User: How can a small helical binder cover a surface that mixes basic side chains, an acidic patch and uncharged stretches of threonine, proline and glycine? The target is an HTH MarR-type domain-containing protein from Bacillota, and the binder is a 72-residue minibinder.

Target sequence: MTNPPDDKPIGLKIAIIDRAFKRRMDERAGSMGLTSVQLRVLGRISLLESAGVLEINQRDLEEAVQVTHPTMTGIIKRLENKGFVTCMPSPTDKRYKKITCTPKGAGVHRELAEQDQEVLLELCHGFTQEDMDTFHRLTSRLLENVSDEHMF

Starting binder: MSEKEKEIEEIIQRIDEVFDKKDMVDEALMKIAKKPNVSEEEKREAERLLDEQERLQAELSALVDELKRALQ

Predicted starting complex, target first:
């Protein structure tokens, strides 16, 4: 069986694959009653707690998620209203909040990792283990090449 | 094409439309979210867009459930 010629530029291929990945992740996010941005923020909080970070403040989340203070405030408010986190003013800077996962929010970072793997396996249907290993290696190398774009 | 197949195609089209709307809402929110200084009007718009994201996510979840039932 012959395939038609592949005439898509690599940038278009990346955009199509990225959209397909995001759509599948969005479908899974609904099972928790969260939007994708809410889930990404909660996952970051959950991960930091699991790593032993004792004080998680809104400023750190703003840097990690790359959104500014007013938008992050709105996201955290919605997570708190849904019972995933609790908040208090930061003892050192009242403009920022100290944030803690409730039991409902704890461990979400692991669920996100599982969903990510499930989506990857769906998109990589028909890949051999060698293909998967190569894919992981090459994407990691790409990340290394772009991660320095925001270094001082 | 059977009535069942037509139903499934209609649900899939509605799902695609929800994803298109989600893309537009997400882009609009990020334009505000990346601004270092926002007006009170922009803060209200960001709140509206966050609410719209929730509405669209709920609509997507309902359509996915509908599709699953139609495919059984």
């Amino acid at each position: 069986m012959t395939n038609p010629p592949d005439d898509k530029p690599i940038g278009l291929k990346i955009a199509i694959i990225d959209r397909a990945f995001k759509r599948r992740m969005d479908e899974r996010a609904g099972s928790m009653g969260l939007t994708s941005v809410q889930l990404r923020v909660l996952g970051r909080i959950s991960l930091l707690e699991s790593a032993g970070v004792l004080e998680i403040n809104q400023r750190d989340l703003e840097e990690a998620v790359q959104v500014t203070h007013p938008t992050m405030t709105g996201i955290i408010k919605r997570l708190e209203n849904k019972g995933f986190v609790t908040c208090m003013p930061s003892p050192t800077d009242k403009r920022y909040k100290k944030i803690t996962c409730t039991p409902k929010g704890a461990g979400v970072h692991r669920e996100l990792a599982e969903q990510d793997q499930e989506v990857l396996l769906e998109l990589c249907h028909g890949f051999t283990q060698e293909d998967m290993d190569t894919f992981h290696r090459l994407t990691s190398r790409l990340l290394e090449n772009v991660s320095d774009e925001h270094m001082f | 094409m059977s009535e069942k197949e037509k139903e499934i195609e209609e649900i899939i089209q509605r799902i695609d439309e929800v994803f298109d709307k989600k893309d537009m809402v997400d882009e609009a929110l990020m334009k505000i979210a990346k601004k270092p200084n926002v007006s009170e009007e922009e803060k209200r718009e960001a709140e509206r867009l966050l609410d719209e994201q929730e509405r669209l996510q709920a609509e997507l979840s309902a359509l996915v459930d509908e599709l699953k039932r139609a495919l059984q």

Model: It has to match charge and shape locally, while finding partners for polar groups that it removes from water. All structures and binding outcomes here are computed, and none has been checked by experiment. Each round edits the binder and compares it with the parent sequence, the best design up to that point.

User: Would tryptophan in place of Asp16 and glutamine in place of Ser61 make it bind any differently?

Model: Yes, it is predicted to bind more weakly. On helix 1, Trp16 lies against target Arg23 but cannot form the salt bridge that aspartate makes. On helix 2, Gln61 only grazes the target, as serine does. The lost charge pairing may matter, though either edit could be responsible.

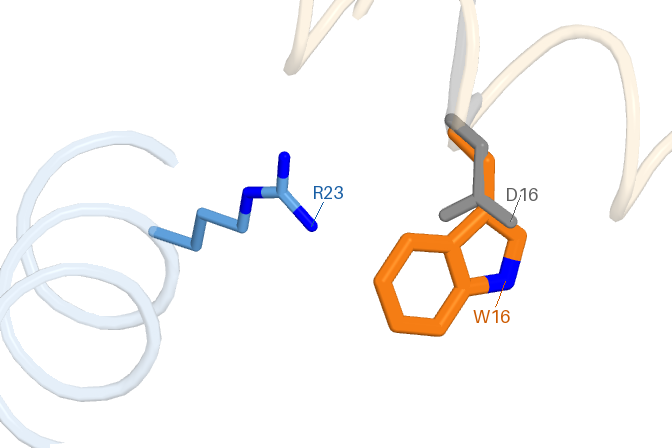
Tryptophan in place of Asp16 beside target Arg23, with the old side chain gray, the new one orange and the target blue. Each close-up shows one of several predicted models, with close polar atoms joined by dashes; the text follows the consensus of the predictions, so the two can differ.

User: Is tryptophan in place of Met30, with glutamate in place of Asp51, likely to harm binding?

Model: Yes, the predicted harm is large. Met30 on helix 1 rests against target Val67, which the bulkier tryptophan only brushes. Glu51 on helix 2 keeps the salt bridge to target Arg78, but hydrogen bonds from the binder's backbone to target Thr68 and Arg78 disappear, suggesting a disturbed fit.

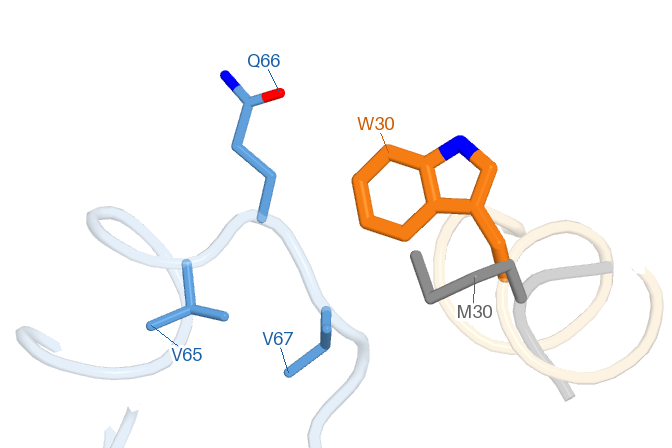
Tryptophan in place of Met30, near target Val65, Gln66 and Val67.

User: Does methionine in place of Ala33, with histidine in place of Glu54, leave binding unchanged?

Model: No, predicted binding drops sharply, and no reliable bound arrangement emerges. In the parent sequence, the loop residue Ala33 nestles against target Val67 and Thr71, while Glu54 on helix 2 hydrogen-bonds to target Gln38 and pairs with Lys82. Crowding or lost polar contacts could be at fault.

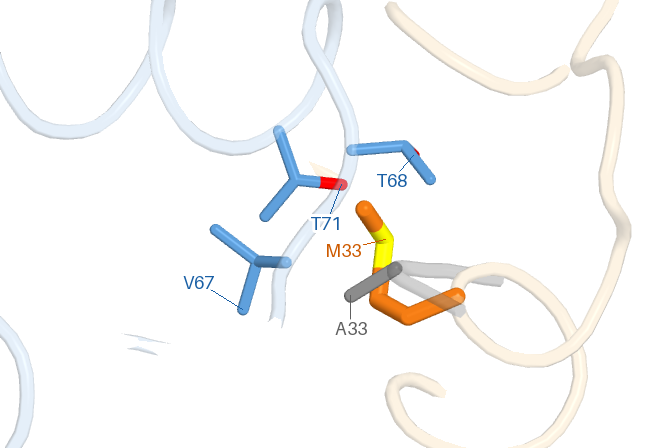
Methionine in place of Ala33, overlaid on the parent pose near target Val67, Thr68 and Thr71.

User: Would aspartate in place of Phe19 change how the binder holds the target?

Model: Yes, the modelled hold is far weaker. Phe19 on helix 1 spreads across target Arg23, Asp26 and Glu27. Aspartate only forms a salt bridge with that arginine, and binder Asp20 loses its own. The edit seems to sacrifice broad packing merely to relocate a charge pair.

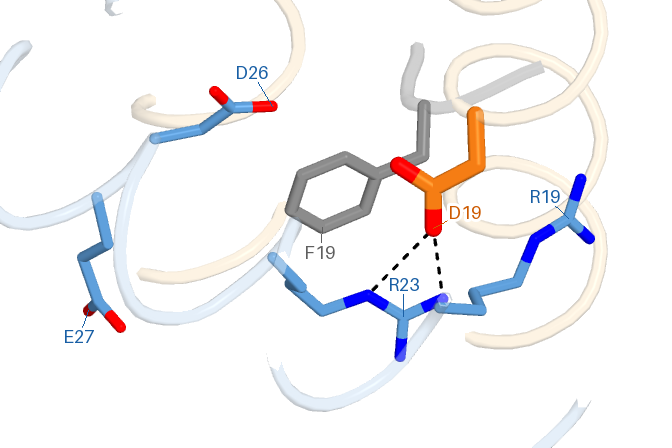
Aspartate in place of Phe19, with target Arg19, Arg23, Asp26 and Glu27.

User: Are leucine in place of Glu54 and histidine in place of Leu60 likely to be harmful?

Model: Yes, they are predicted to be very harmful, leaving the binder's placement uncertain. Leucine cannot reproduce glutamate's bonds to target Gln38 and Lys82, and the other edit replaces a helix 2 side chain that rests on target Asp26. Their effects cannot be separated.

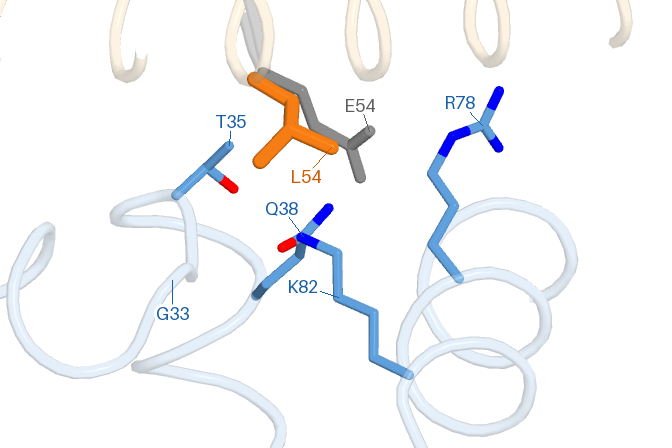
Leucine in place of Glu54, overlaid on the parent pose near target Thr35, Gln38, Arg78 and Lys82.

User: Is binding unchanged with arginine in place of Lys22 and lysine in place of Gln57?

Model: No, computed binding falls steeply, with no trustworthy pose to inspect. Both original residues engage target Asp26: binder Lys22 through a salt bridge from helix 1, and Gln57 through a hydrogen bond from helix 2 to its backbone. The replacements may fit that shared site poorly.

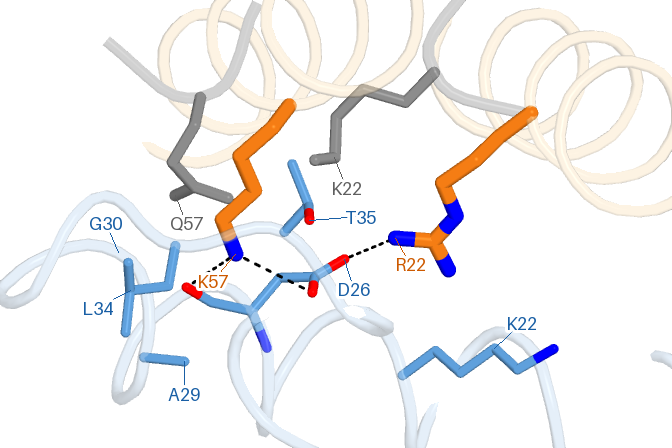
Arginine in place of Lys22 and lysine in place of Gln57, near target Asp26, Gly30 and Thr35.

User: Would isoleucine in place of Ala33 bind any differently from the parent sequence?

Model: Yes, more weakly in the prediction. Isoleucine still meets target Val67 and Thr71 and keeps the backbone-to-backbone bond with Thr68, but the bond to that threonine's side chain is gone. A bulky, branched residue may keep the loop from settling closely.

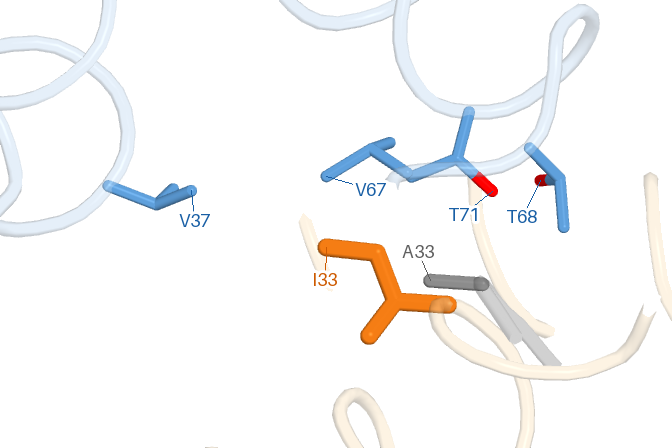
Isoleucine in place of Ala33, with target Val37, Val67, Thr68 and Thr71.

User: Is histidine in place of Phe19, with glycine in place of Ala33, likely to hurt?

Model: No, the pair is predicted to help, and it enters the parent sequence. His19 keeps a ring against target Arg23 and Glu27 and adds a hydrogen bond to that glutamate, which phenylalanine cannot offer. Gly33 gives up most of alanine's contact, while the backbone of binder Ile32 now bonds to target Thr68. This round alone cannot assign the credit.

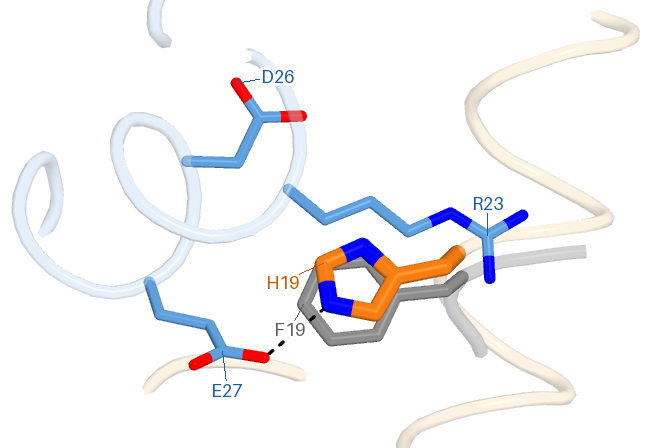
Histidine in place of Phe19, with target Arg23, Asp26 and Glu27.

User: Does methionine in place of Gln57 leave binding as it is?

Model: No, predicted binding goes far down. Methionine lies against target Asp26 and Thr35 but loses glutamine's hydrogen bond to the target backbone, and binder Asp23 loses its salt bridge to target Lys22. Nonpolar contact apparently cannot replace what the amide provides.

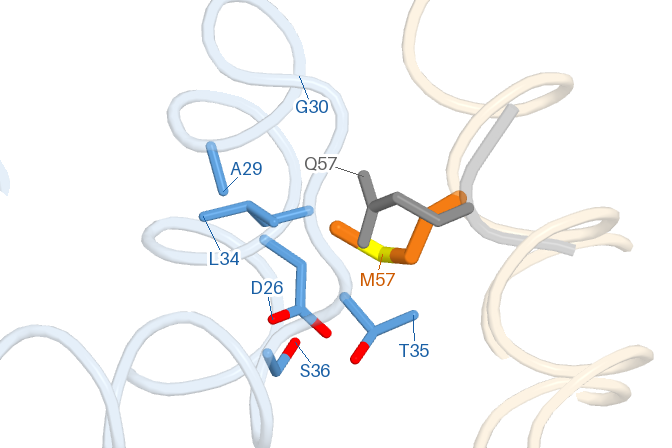
Methionine in place of Gln57, near target Asp26, Gly30 and Thr35.

User: Are arginine in place of Glu47 and glutamine in place of Leu50 likely to harm binding?

Model: Yes, these helix 2 edits are expected to weaken it. Reversing the charge removes salt bridges to target Lys77 and Arg78. Gln50 retains leucine's contact with target Gly74 and Arg78 and adds a hydrogen bond to the backbone of target Thr71. The reversal is a plausible cause, but it is not tested alone.

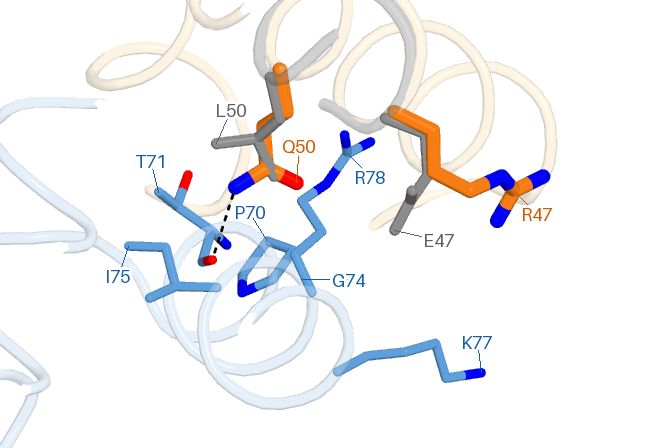
Arginine in place of Glu47 and glutamine in place of Leu50, near target Thr71, Gly74, Lys77 and Arg78.

User: Would glycine in place of Glu54 and phenylalanine in place of Leu60 make a difference?

Model: Yes, predicted binding is much weaker, with no dependable docking. Glycine removes a side chain that now links target Gln38, Arg78 and Lys82, and may loosen the helix. Phenylalanine adds bulk beside target Asp26 and Glu27. Every replacement of Glu54 so far loses the pose, though always alongside another edit.

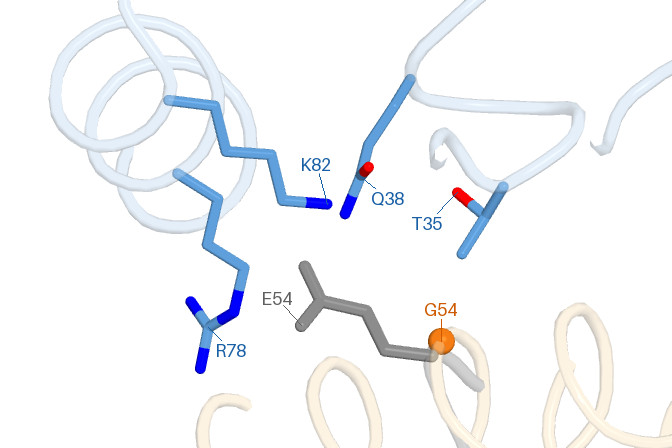
Glycine in place of Glu54, overlaid on the parent pose near target Thr35, Gln38, Arg78 and Lys82.

User: Is arginine in place of Leu60 likely to be harmful?

Model: Yes, it is modelled as harmful. Leucine rests on target Asp26 and Glu27, whereas arginine keeps the first contact and forms a salt bridge with the second residue. However, binder His19 loses its hold on that glutamate, and binder Asp20 parts from target Arg23. The new pair seems to compete with existing contacts.

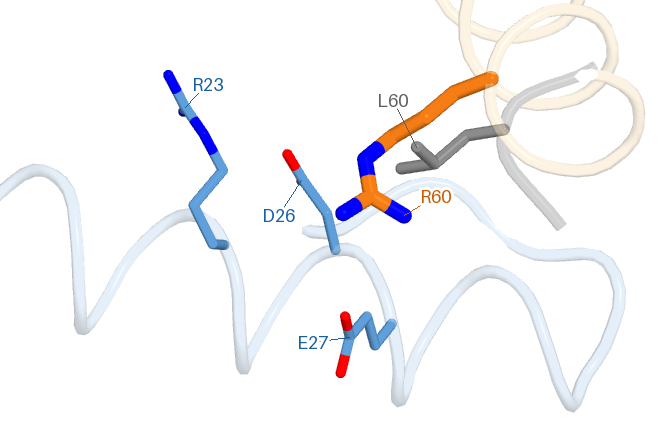
Arginine in place of Leu60, with target Arg23, Asp26 and Glu27.

User: Does histidine in place of Gln57 leave binding unchanged?

Model: No, computed binding goes down. Histidine touches target Ala29 and Thr35, and bonds to the target backbone at Leu34 instead of Asp26. Together with the methionine result, this suggests that glutamine's reach and bonding geometry matter as well as its polarity.

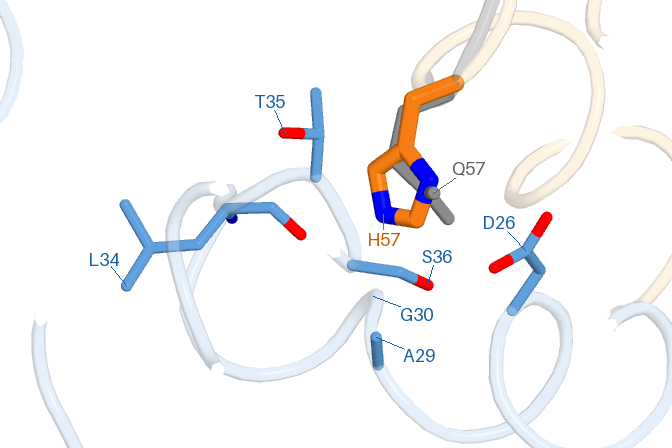
Histidine in place of Gln57, near target Asp26, Ala29, Leu34 and Thr35.

User: Would aspartate in place of His19, with alanine in place of Val38, bind any differently?

Model: Yes, it is expected to bind more weakly. Asp19 pairs with target Arg19 and Arg23, but loses the bond to target Glu27 and brings negative charge near target Asp26. In the loop, Ala38 still touches target Pro70. As with the earlier aspartate, salt bridges seem a poor exchange for the ring, although the alanine may contribute.

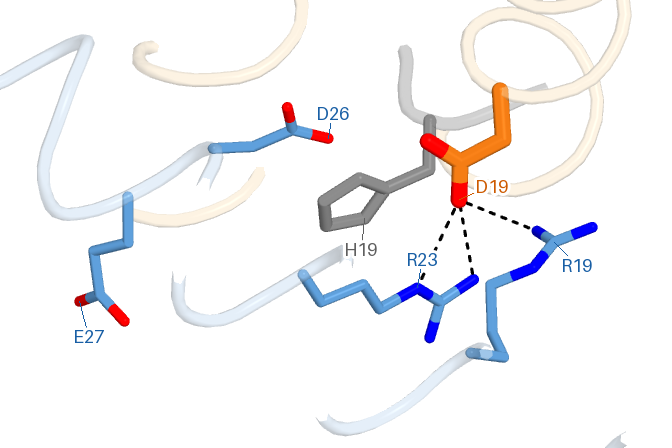
Aspartate in place of His19, with target Arg19, Arg23, Asp26 and Glu27.

User: Is alanine in place of Gly33 likely to do harm?

Model: No, it is predicted to be neutral, and the parent sequence keeps glycine. Alanine recovers its contacts with target Val67, Thr68 and Thr71, while binder Ile32 loses its backbone bond. Since this variant differs from the start only by His19, the histidine probably accounts for the earlier gain.

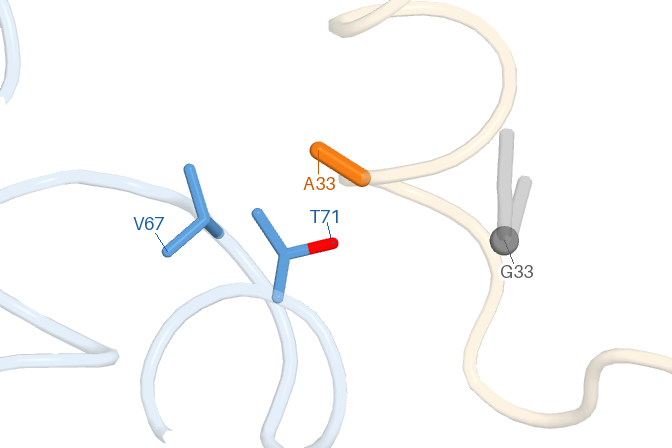
Alanine in place of Gly33 near target Val67 and Thr71, with the old binder overlaid on the new pose.

User: Does histidine in place of Asp20 leave binding unchanged?

Model: Yes, predicted binding is essentially unchanged, and Asp20 stays. Histidine only skims target Arg23, but binder Asp16 takes over the salt bridge. These helix 1 acids can apparently cover for each other.

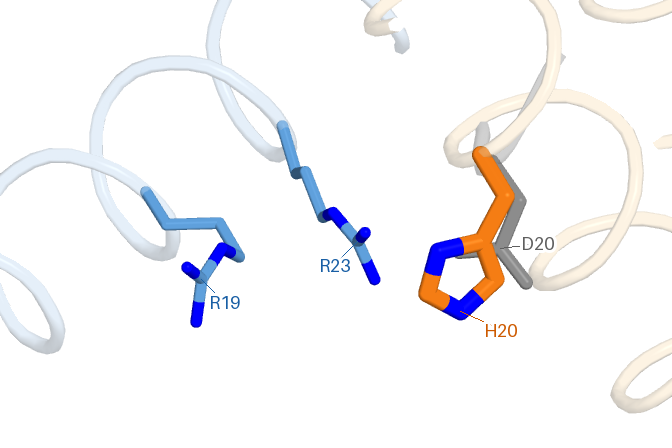
Histidine in place of Asp20, with target Arg19 and Arg23.

User: Would tyrosine in place of Lys22 change how the binder holds the target?

Model: Yes, the predicted hold is stronger, so tyrosine joins the parent sequence. It gives up lysine's salt bridge to target Asp26 but still lies against that residue, and reaches target Ser36 to hydrogen-bond with its backbone. Binder Leu29 also gains contact with target Thr71. A rigid ring with a polar tip seems to suit this spot better than a flexible charge.

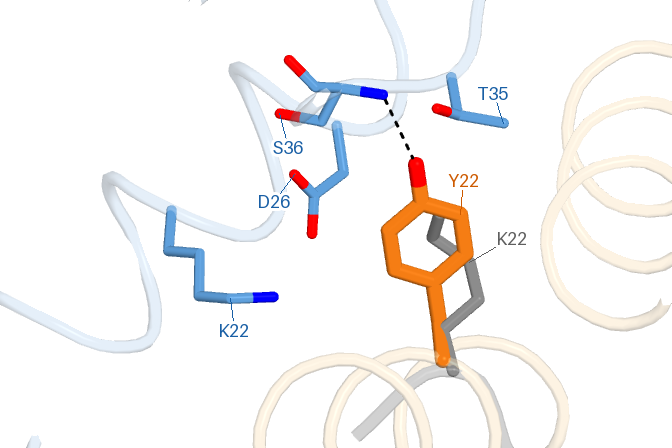
Tyrosine in place of binder Lys22, with target Lys22, Asp26, Thr35 and Ser36.

User: Is methionine in place of Leu50 likely to hurt binding?

Model: Yes, the prediction is weaker binding. Methionine keeps leucine's contacts with target Gly74, Ile75 and Arg78 and adds Thr71. Elsewhere, the loop gains hydrogen bonds, while binder Tyr22 loses some packing and Leu29 loses a backbone bond. These mixed changes do not clearly explain the decline.

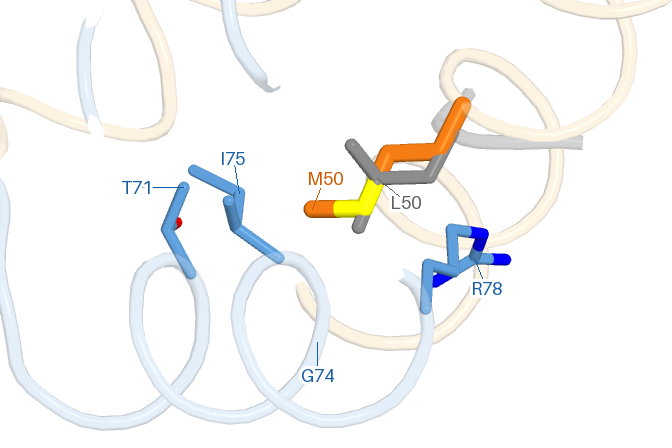
Methionine in place of Leu50, with target Thr71, Gly74, Ile75 and Arg78.

User: Does lysine in place of Ile12 leave binding as it is?

Model: Yes, modelled binding is about the same, and Ile12 stays. Neither side chain makes lasting contact with the target from this helix 1 position, which probably explains the indifference.

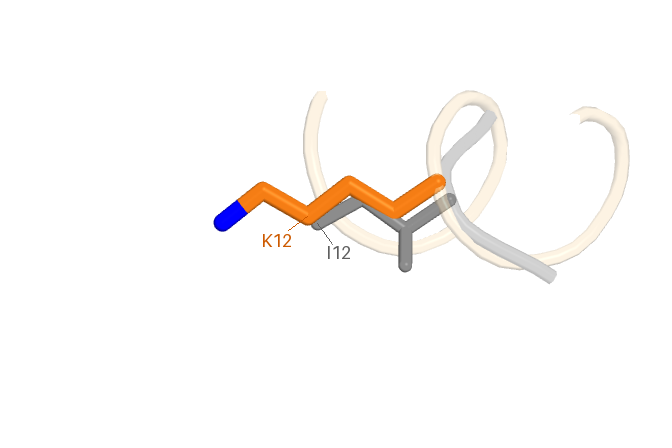
Lysine in place of Ile12, with no target residue close enough to draw.

User: Which design comes out best, and what does this target want from a binder?

Model: The best has histidine in place of Phe19, tyrosine in place of Lys22 and glycine in place of Ala33. It is predicted to bind far better than the start, with a confidently modelled interface.

Final binder: MSEKEKEIEEIIQRIDEVHDKYDMVDEALMKIGKKPNVSEEEKREAERLLDEQERLQAELSALVDELKRALQ

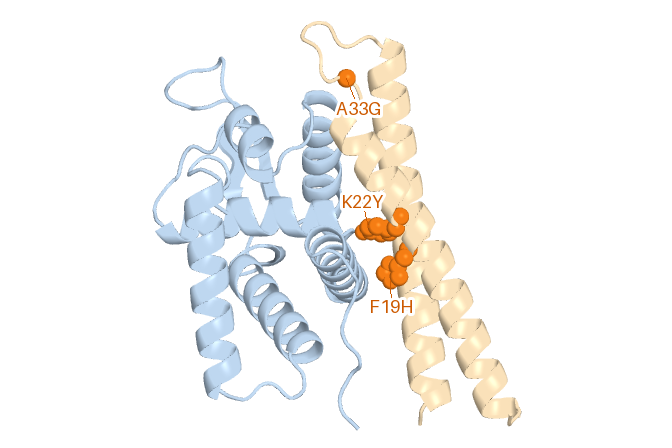
The final complex, with the target pale blue, the binder pale orange and side chains that differ from the start as orange spheres.

On helix 1, the predictions favor rings that both pack and hydrogen-bond: His19 against target Arg23 and Glu27, and Tyr22 against target Asp26 and Ser36. A nearby binder acid pairs with target Arg23, apparently from either position 16 or 20.

On helix 2, they favor Gln57 for bonding to the target backbone, and leucines at 50 and 60 for packing. Binder Glu47, Asp51 and Glu54 complement the basic patch of target Lys77, Arg78 and Lys82, although the case for keeping these acids rests on contacts and paired edits. In the loop, position 33 does best small, as glycine or alanine.

The predictions argue against aspartate at binder position 19, bulk at 33 and probably at 30, and removing the acids that face the basic patch. They also discourage adding a salt bridge where it displaces existing packing and hydrogen bonds.